Client: How does a binder hold a site that mixes positively charged arginines and lysines with aromatic rings and greasy side chains? The target is a pyridoxamine 5'-phosphate oxidase N-terminal domain-containing protein, and the design is a 70-residue helical minibinder.

Target: MSDIDAIRRATYISLTTYRKDGTPVATPVWQVPRADGAVLVVTPADSWKVKRIRNNDSVTVAVCTVRGRTAPDAAVLPGTARLLDEAGTADAQKLLGKKYVTSRIGNGFLKILRVRKKPNIGIEITL

Starting design: QSIVERFERLYNRKVREFEREKSPRNRERIKNELFTALERLARSGDSLLVRIVYQIRKKDLLDIVYSSQP

Co-folded model of the target and the binder:
């Protein structure tokens, strides 16, 4: 299995973005693969990783646990990140829902579990 | 009270504590407590409700914890 295939099959990836001074900041995120080969992430639009990508679109990704732990031999792949517009973000959110919500769910019950919502933005990663 | 209701109360309380906490060391502790609580929920049963809440709260936790990391 190729390193790109491992990333695209992962539930979580460690997404590294960079401060202006070059300092790496790694955060675990859910990924969803898109059919054209891209890897998509949906994150709060006001997050620091989004600000960092606006300044520097170079990123790295590695398979990780939900807590962000990577195996010592995990491949670290370079990529380019692009912030998606509203339509692209909506598409990424739809794909994320399909990948991670696999059960039948009553709409009324989900309203009870609603958490505070902040605007989200999609990140398209080309590896 | 159901397992999910008890978890939701604990989760919401810990998230508020995390959002108020300024110490990096204490934020890390609360983050670990939240992940531990999620793991306990996942082990408590395999009901549809538990799985749904687990998936929803995992994504929510990642967004909360890592949106504020400068």
């Amino acid at each position: 299995m190729s390193d790109i295939d491992a990333i695209r099959r992962a539930t979580y990836i460690s997404l590294t973005t960079y401060r202006k001074d070059g300092t790496p900041v790694a955060t675990p995120v859910w990924q969803v693969p898109r059919a054209d080969g891209a890897v998509l992430v949906v994150t709060p639009a006001d997050s620091w990783k989004v600000k960092r990508i606006r300044n520097n679109d170079s990123v790295t990704v590695a398979v990780c646990t939900v807590r962000g732990r990577t195996a010592p031999d995990a491949a670290v792949l370079p990529g380019t990140a692009r912030l998606l517009d509203e339509a692209g973000t909506a598409d990424a959110q739809k794909l994320l829902g399909k990948k991670y919500v696999t059960s039948r769910i009553g709409n009324g019950f989900l309203k009870i579990l609603r958490v505070r919502k902040k605007p989200n933005i999609g990140i398209e990663i080309t590896l | 009270q159901s397992i999910v209701e008890r978890f939701e109360r604990l989760y919401n309380r810990k998230v508020r504590e995390f959002e108020r906490e300024k110490s990096p060391r204490n934020r890390e502790r609360i983050k670990n407590e939240l992940f531990t609580a999620l793991e306990r929920l996942a082990r408590s049963g395999d009901s549809l409700l538990v799985r749904i809440v687990y998936q929803i709260r995992k994504k929510d936790l990642l967004d909360i914890v890592y949106s504020s990391q400068p």

Consultant: Charged groups need polar partners or water, while nonpolar surfaces need a close fit. Every structure and binding outcome here comes from computation, not experiment. Each step builds on the best design so far and is compared with it.

Client: What happens with L48W/S67L/P70W?

Consultant: It is predicted to bind much more weakly. Originally, S67 fits against target P44 and S47, P70 rests on target W48, and L48 has no stable partner. Larger side chains may crowd the binder's tail, but the variant cannot be placed reliably, so its contacts are unknown.

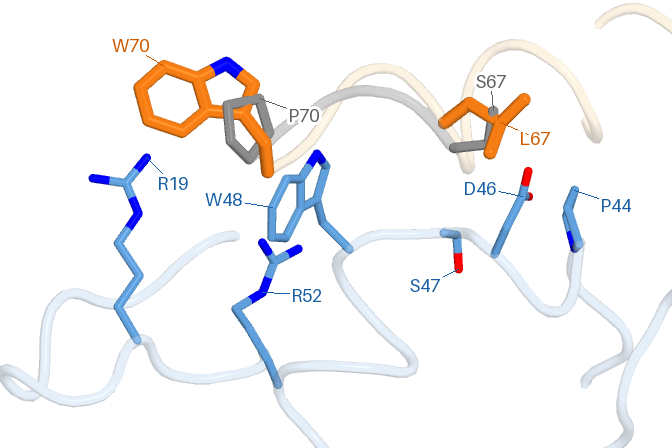
S67L/P70W near target P44, S47 and W48, with old side chains gray, new ones orange and target residues blue. These views use one predicted model apiece and draw its polar contacts as dashes; only those that persist from model to model count as bonds in the text.

Client: And E8D/D60Y/P70V?

Consultant: That is a predicted loss. E8 lies against target L113, P70 meets target W48 and R19, and D60 has no lasting contact. Shortening the glutamate or freeing the proline's backbone could matter, though there is no dependable model of this complex.

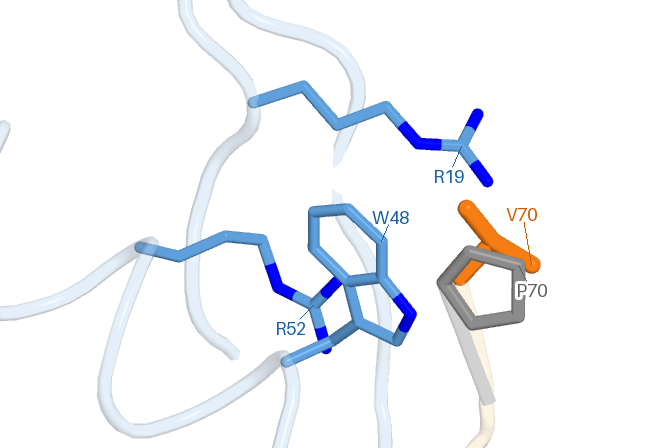
P70V beside target R19, W48 and R52.

Client: What about E19S/R51E/R57W?

Consultant: The modelled interaction gets much weaker. Serine cannot keep E19's salt bridge to target R116, a plausible cost. R51 has no regular partner and R57 only grazes target L113 and V115. With the new placement uncertain, no single mutation can be blamed.

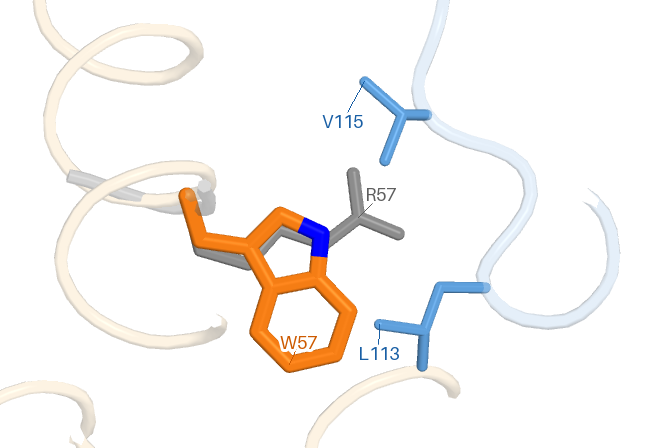
R57W beside target L113 and V115.

Client: How does L48N/Q55M/D63W fare?

Consultant: It gives a large predicted loss, so the starting design stays. L48 and Q55 make little contact, whereas D63 sits against target P44. Tryptophan may be too bulky there, but no reliable arrangement emerges to confirm it.

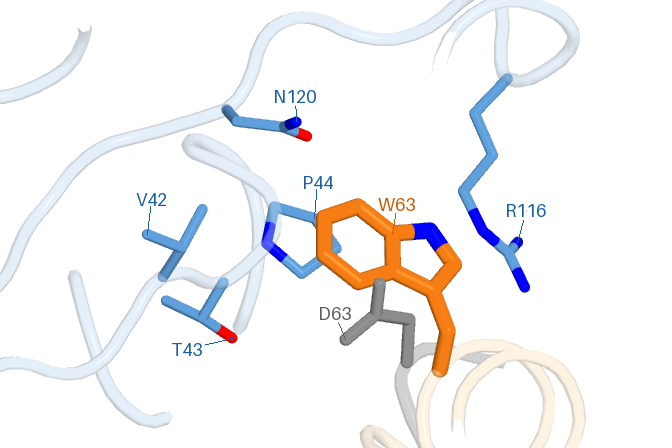
D63W near target V42, T43 and P44.

Client: What does T36D/L49F/D60E do?

Consultant: It is predicted to bind more tightly and becomes the best design so far. In helix 2, T36 hardly reaches target R67, while D36 forms a salt bridge with it. In helix 3, F49 keeps leucine's contact with target F109, now ring against ring. E60, longer than the unengaged aspartate, lies along target R116 and hydrogen-bonds to its backbone.

Elsewhere, I56 gains target I105 and R57 engages target L113, while K58 loses target W30 and K59 its bond to target V42. Better pairing with the arginines may help, but the mutations share the credit.

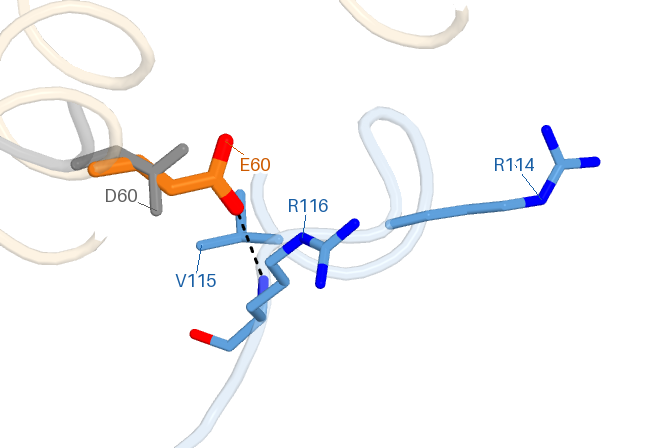
D60E beside target R114, V115 and R116.

Client: From there, what about N32Q/I56V/Q69E?

Consultant: The modelled interaction gets stronger, and all three carry forward. Q32 preserves a hydrogen bond to target R67. The smaller V56 keeps target L110, L113 and V115 but gives up I105. E69 retains target T27 and a backbone bond to target R52, losing target V25. These contacts don't explain the gain, though added negative charge may suit the basic surroundings.

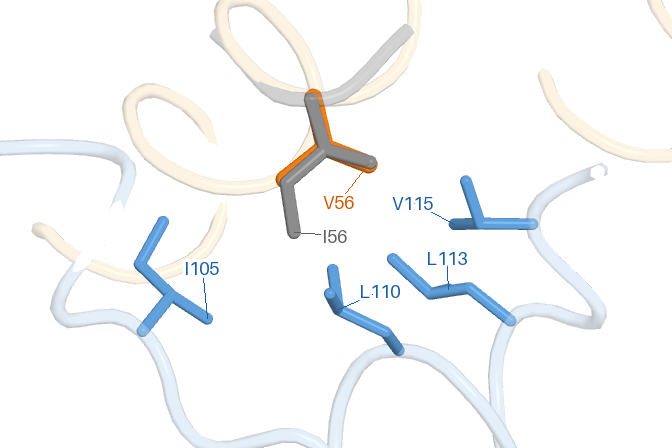
I56V among target I105, L110, L113 and V115.

Client: And F35Y/D36P/D63N?

Consultant: Predicted binding is much weaker, with no trustworthy placement. Beforehand, F35 covers target V66 and R67, D36 pairs with that arginine, and D63 touches target P44. Two negative charges disappear, and proline may distort helix 2.

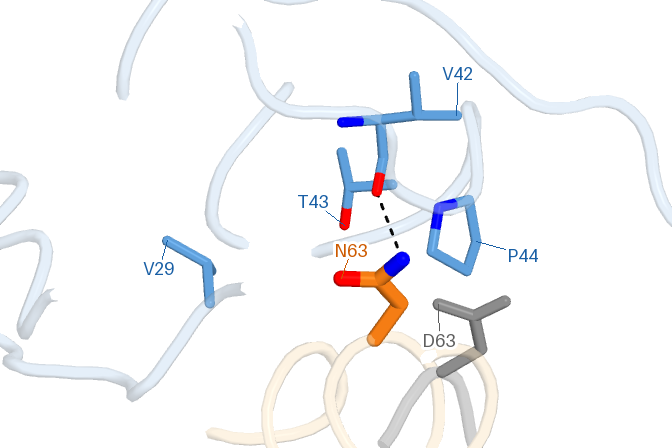
D63N near target V29, V42 and P44.

Client: What comes of V15T/K59M/S67W?

Consultant: A large predicted loss. V15 only brushes target R116, K59 rests on target W30, and S67 lies close enough to target W48 for their backbones to hydrogen-bond. Tryptophan might obstruct that approach, although the new geometry is unresolved.

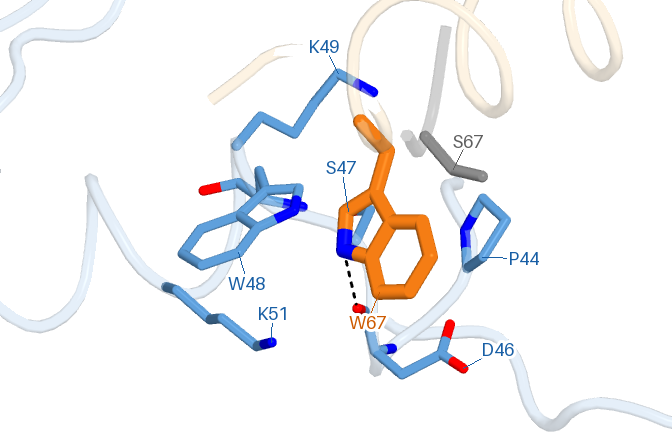
S67W near target P44, S47 and W48.

Client: How about E19A/V53S/Y66F?

Consultant: It is predicted to bind more weakly. A19 loses the salt bridge to target R116, and S53 scarcely reaches valine's partner, target L113. F66 leaves target T27 and P28, suggesting that tyrosine's hydroxyl helps seat the ring. S67 also loses its usual contacts. New ones, including a salt bridge from E60 to target R116, apparently don't compensate.

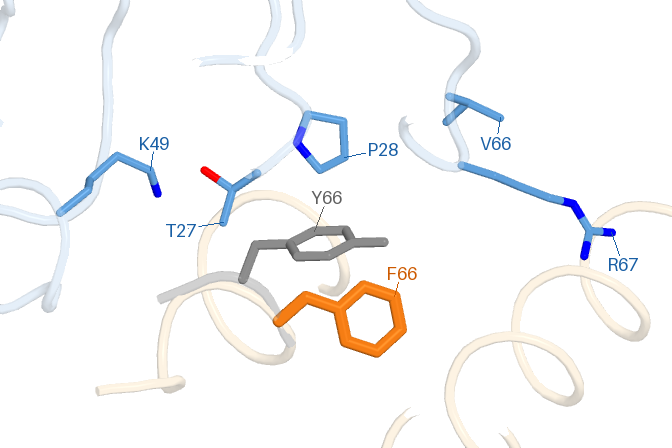
Y66F near target T27, P28 and K49.

Client: And the step with E39Q/F49Y/L62V?

Consultant: The modelled interaction gets far weaker, and the binder's position is uncertain. Glutamine removes a charge paired with target R67, and tyrosine adds a polar group where F49 meets target F109. Valine may underfill leucine's space among target Y12, W30 and V66.

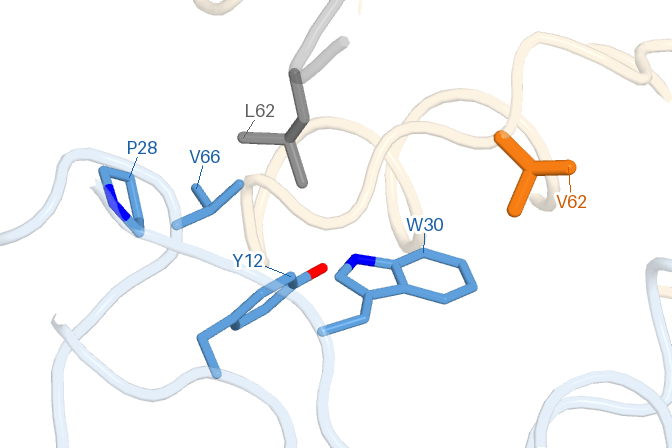
L62V, overlaid on the earlier design's pose, with target Y12, P28, W30 and V66.

Client: What happens with K58A/K59R/P70D?

Consultant: A predicted gain makes this the best design so far. A58 gives up lysine's hydrogen bond to target Y12 and contact with target V66, while R59 stays on target W30. D70, like proline, touches target W48 and bonds through its backbone to target R19. Q55 gains target W30, and L62 trades that residue for target P28. Alanine may let the helix settle, and aspartate may suit the nearby arginines, but neither effect is isolated.

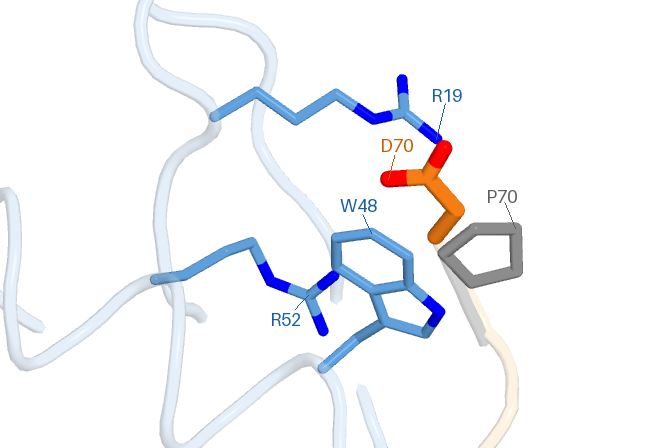
P70D beside target R19, W48 and R52.

Client: What about R51M/R57L/E69W?

Consultant: It is predicted to bind far more weakly. L57 cannot make arginine's hydrogen bond to the backbone of target L113, M51 loses a faint touch on target V101, and I52 leaves target F109. W69 keeps the backbone bond to target R52 and adds target T27, but sacrifices a possibly useful negative charge.

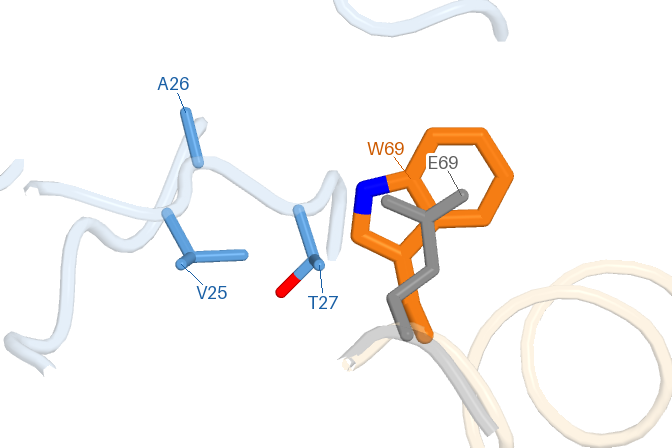
E69W beside target V25, A26 and T27.

Client: And F35L/R40E/S68D?

Consultant: That is a predicted loss, which the contacts don't explain. L35 still meets target V66 and R67, position 40 remains unengaged, and position 68 still skims target W48. Y54 even gains a hydrogen bond to target Y12. Extra negative charge evidently guarantees nothing.

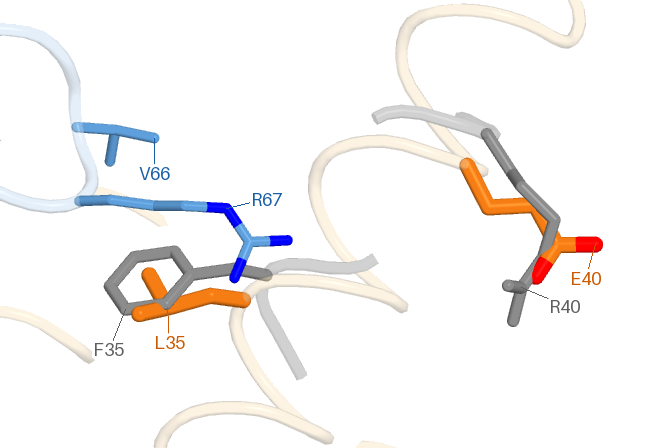
F35L/R40E with target V66 and R67.

Client: How does R57Y/R59N/L62Q turn out?

Consultant: The modelled interaction gets much weaker, and the binder shifts. Y57 loses target L113, and N59 hardly reaches target W30. Q62 keeps target Y12 and P28 and bonds to the backbone of target V66, but an amide may suit this nonpolar patch poorly. Farther away, F49 leaves target F109 and E60 loses its bond to the backbone of target R116.

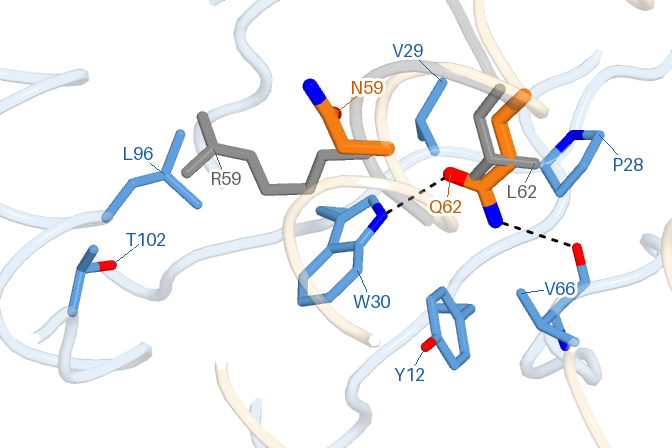
R59N/L62Q near target Y12, P28, W30 and V66.

Client: What does R16L/Y66L/D70I do?

Consultant: It is predicted to bind more weakly. Position 16 grazes target R116 either way. L66 loses target T27 and P28, as phenylalanine does, again suggesting a preference for tyrosine. I70 exchanges target R19 and W48 for V25, so the altered tail could also be responsible.

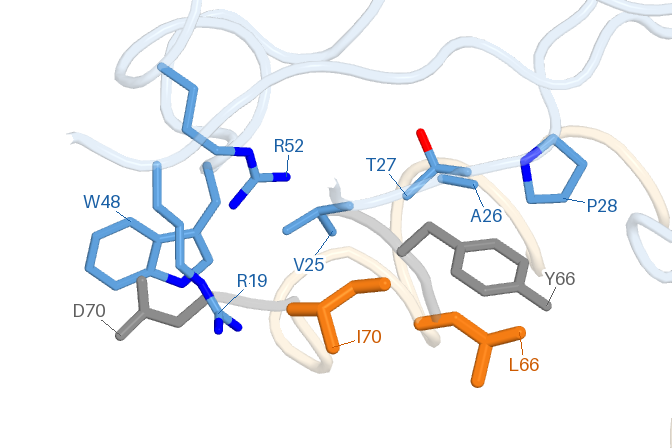
Y66L/D70I near target R19, V25, T27, P28 and W48.

Client: And E8M/E19R/E39P?

Consultant: A large predicted loss. The salt bridges from E19 to target R116 and from E39 to target R67 both vanish, as does E8's slight contact with target L113. The binder's new arginine may repel target R116, and proline may disrupt helix 2.

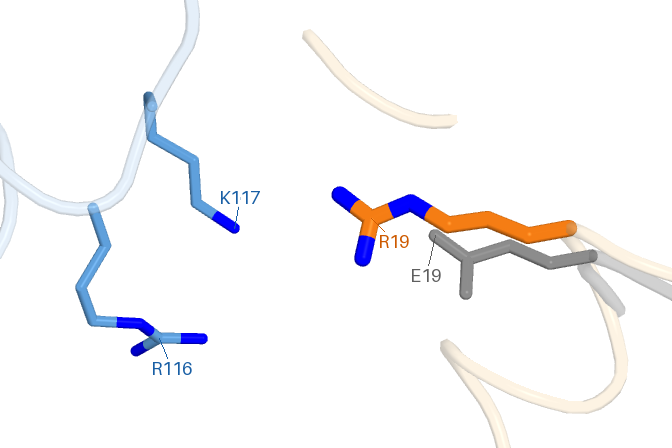
Binder E19R beside target R116 and K117.

Client: How about E8K/E39I/F49W?

Consultant: Binding is expected to be much weaker. Isoleucine cannot replace E39's salt bridge to target R67, lysine adds positive charge against a basic target, and tryptophan may be oversized beside target F109. Without a credible bound structure, these remain inferences.

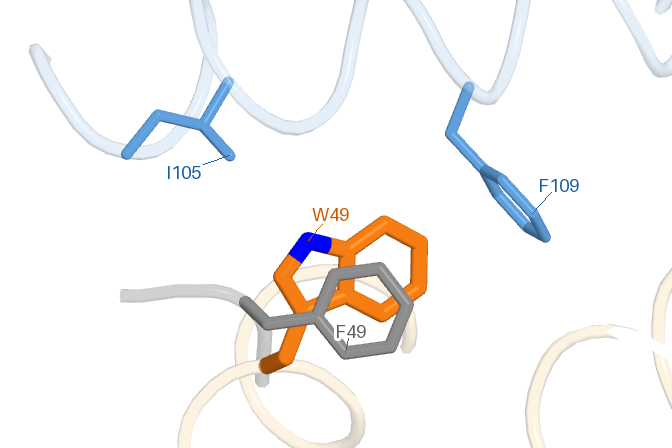
F49W beside target I105 and F109.

Client: What comes of R59K/E60D/D70P?

Consultant: Predicted binding is essentially unchanged, and the mutations are not kept. K59 stays on target W30 and adds a hydrogen bond to the backbone of target V42, perhaps offsetting the shorter D60's loss of target R116. P70 makes the same contacts as aspartate. So R59, E60 and D70 do not appear indispensable.

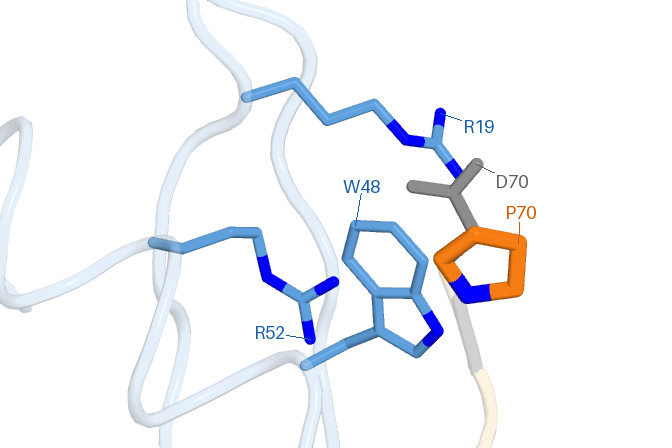
D70P beside target R19, W48 and R52.

Client: And R57M/D63F/S67Q?

Consultant: The modelled interaction gets far weaker despite new contacts. F63 adds target V42 to P44, and Q67 trades target P44 for a hydrogen bond to target D46. M57 touches target L113 but cannot bond to its backbone. I52 and V56 lose target F109 and L113 respectively, suggesting that helix 3 sits less well.

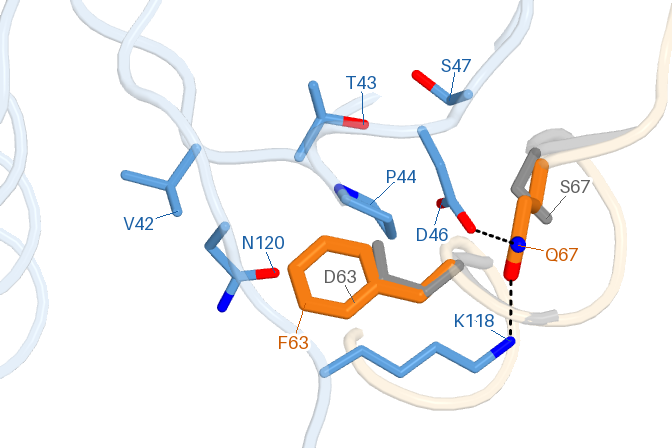
D63F/S67Q near target V42, P44, D46 and S47.

Client: Which design is best overall?

Consultant: The one combining T36D/L49F/D60E, N32Q/I56V/Q69E and K58A/K59R/P70D. It is predicted to bind much more tightly than the start, and its interface is modelled with confidence.

Final design: QSIVERFERLYNRKVREFEREKSPRNRERIKQELFDALERLARSGDSLFVRIVYQVRARELLDIVYSSED

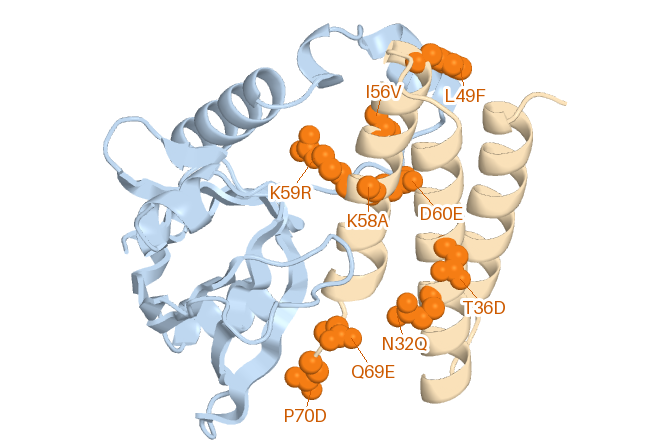
The whole final complex, with the target pale blue, the binder pale orange and side chains that differ from the start as orange spheres.

Client: So what does this target want from a binder?

Consultant: The predictions favor acids placed at particular arginines: D36 and E39 at target R67, supported by Q32 and F35, and E19 and E60 at target R116.

Along helix 3, they favor nonpolar F49, I52 and V56 against the target patch formed by V101, I105, F109 and L113, with R57 hydrogen-bonding to the backbone at its edge. Arginine or lysine at 59 covers target W30, leucine at 62 fits target Y12, P28 and V66, and tyrosine at 66 meets target T27 and P28. Small polar D63 and S67 suit target P44, while aspartate or proline at 70 serves target R19 and W48.

They disfavor bulk at binder positions 63 and 67, proline in helix 2, smaller or polar replacements for L62, and giving up E19, E39, R57 or Y66. Because every step combines mutations, each preference is an inference from the pattern.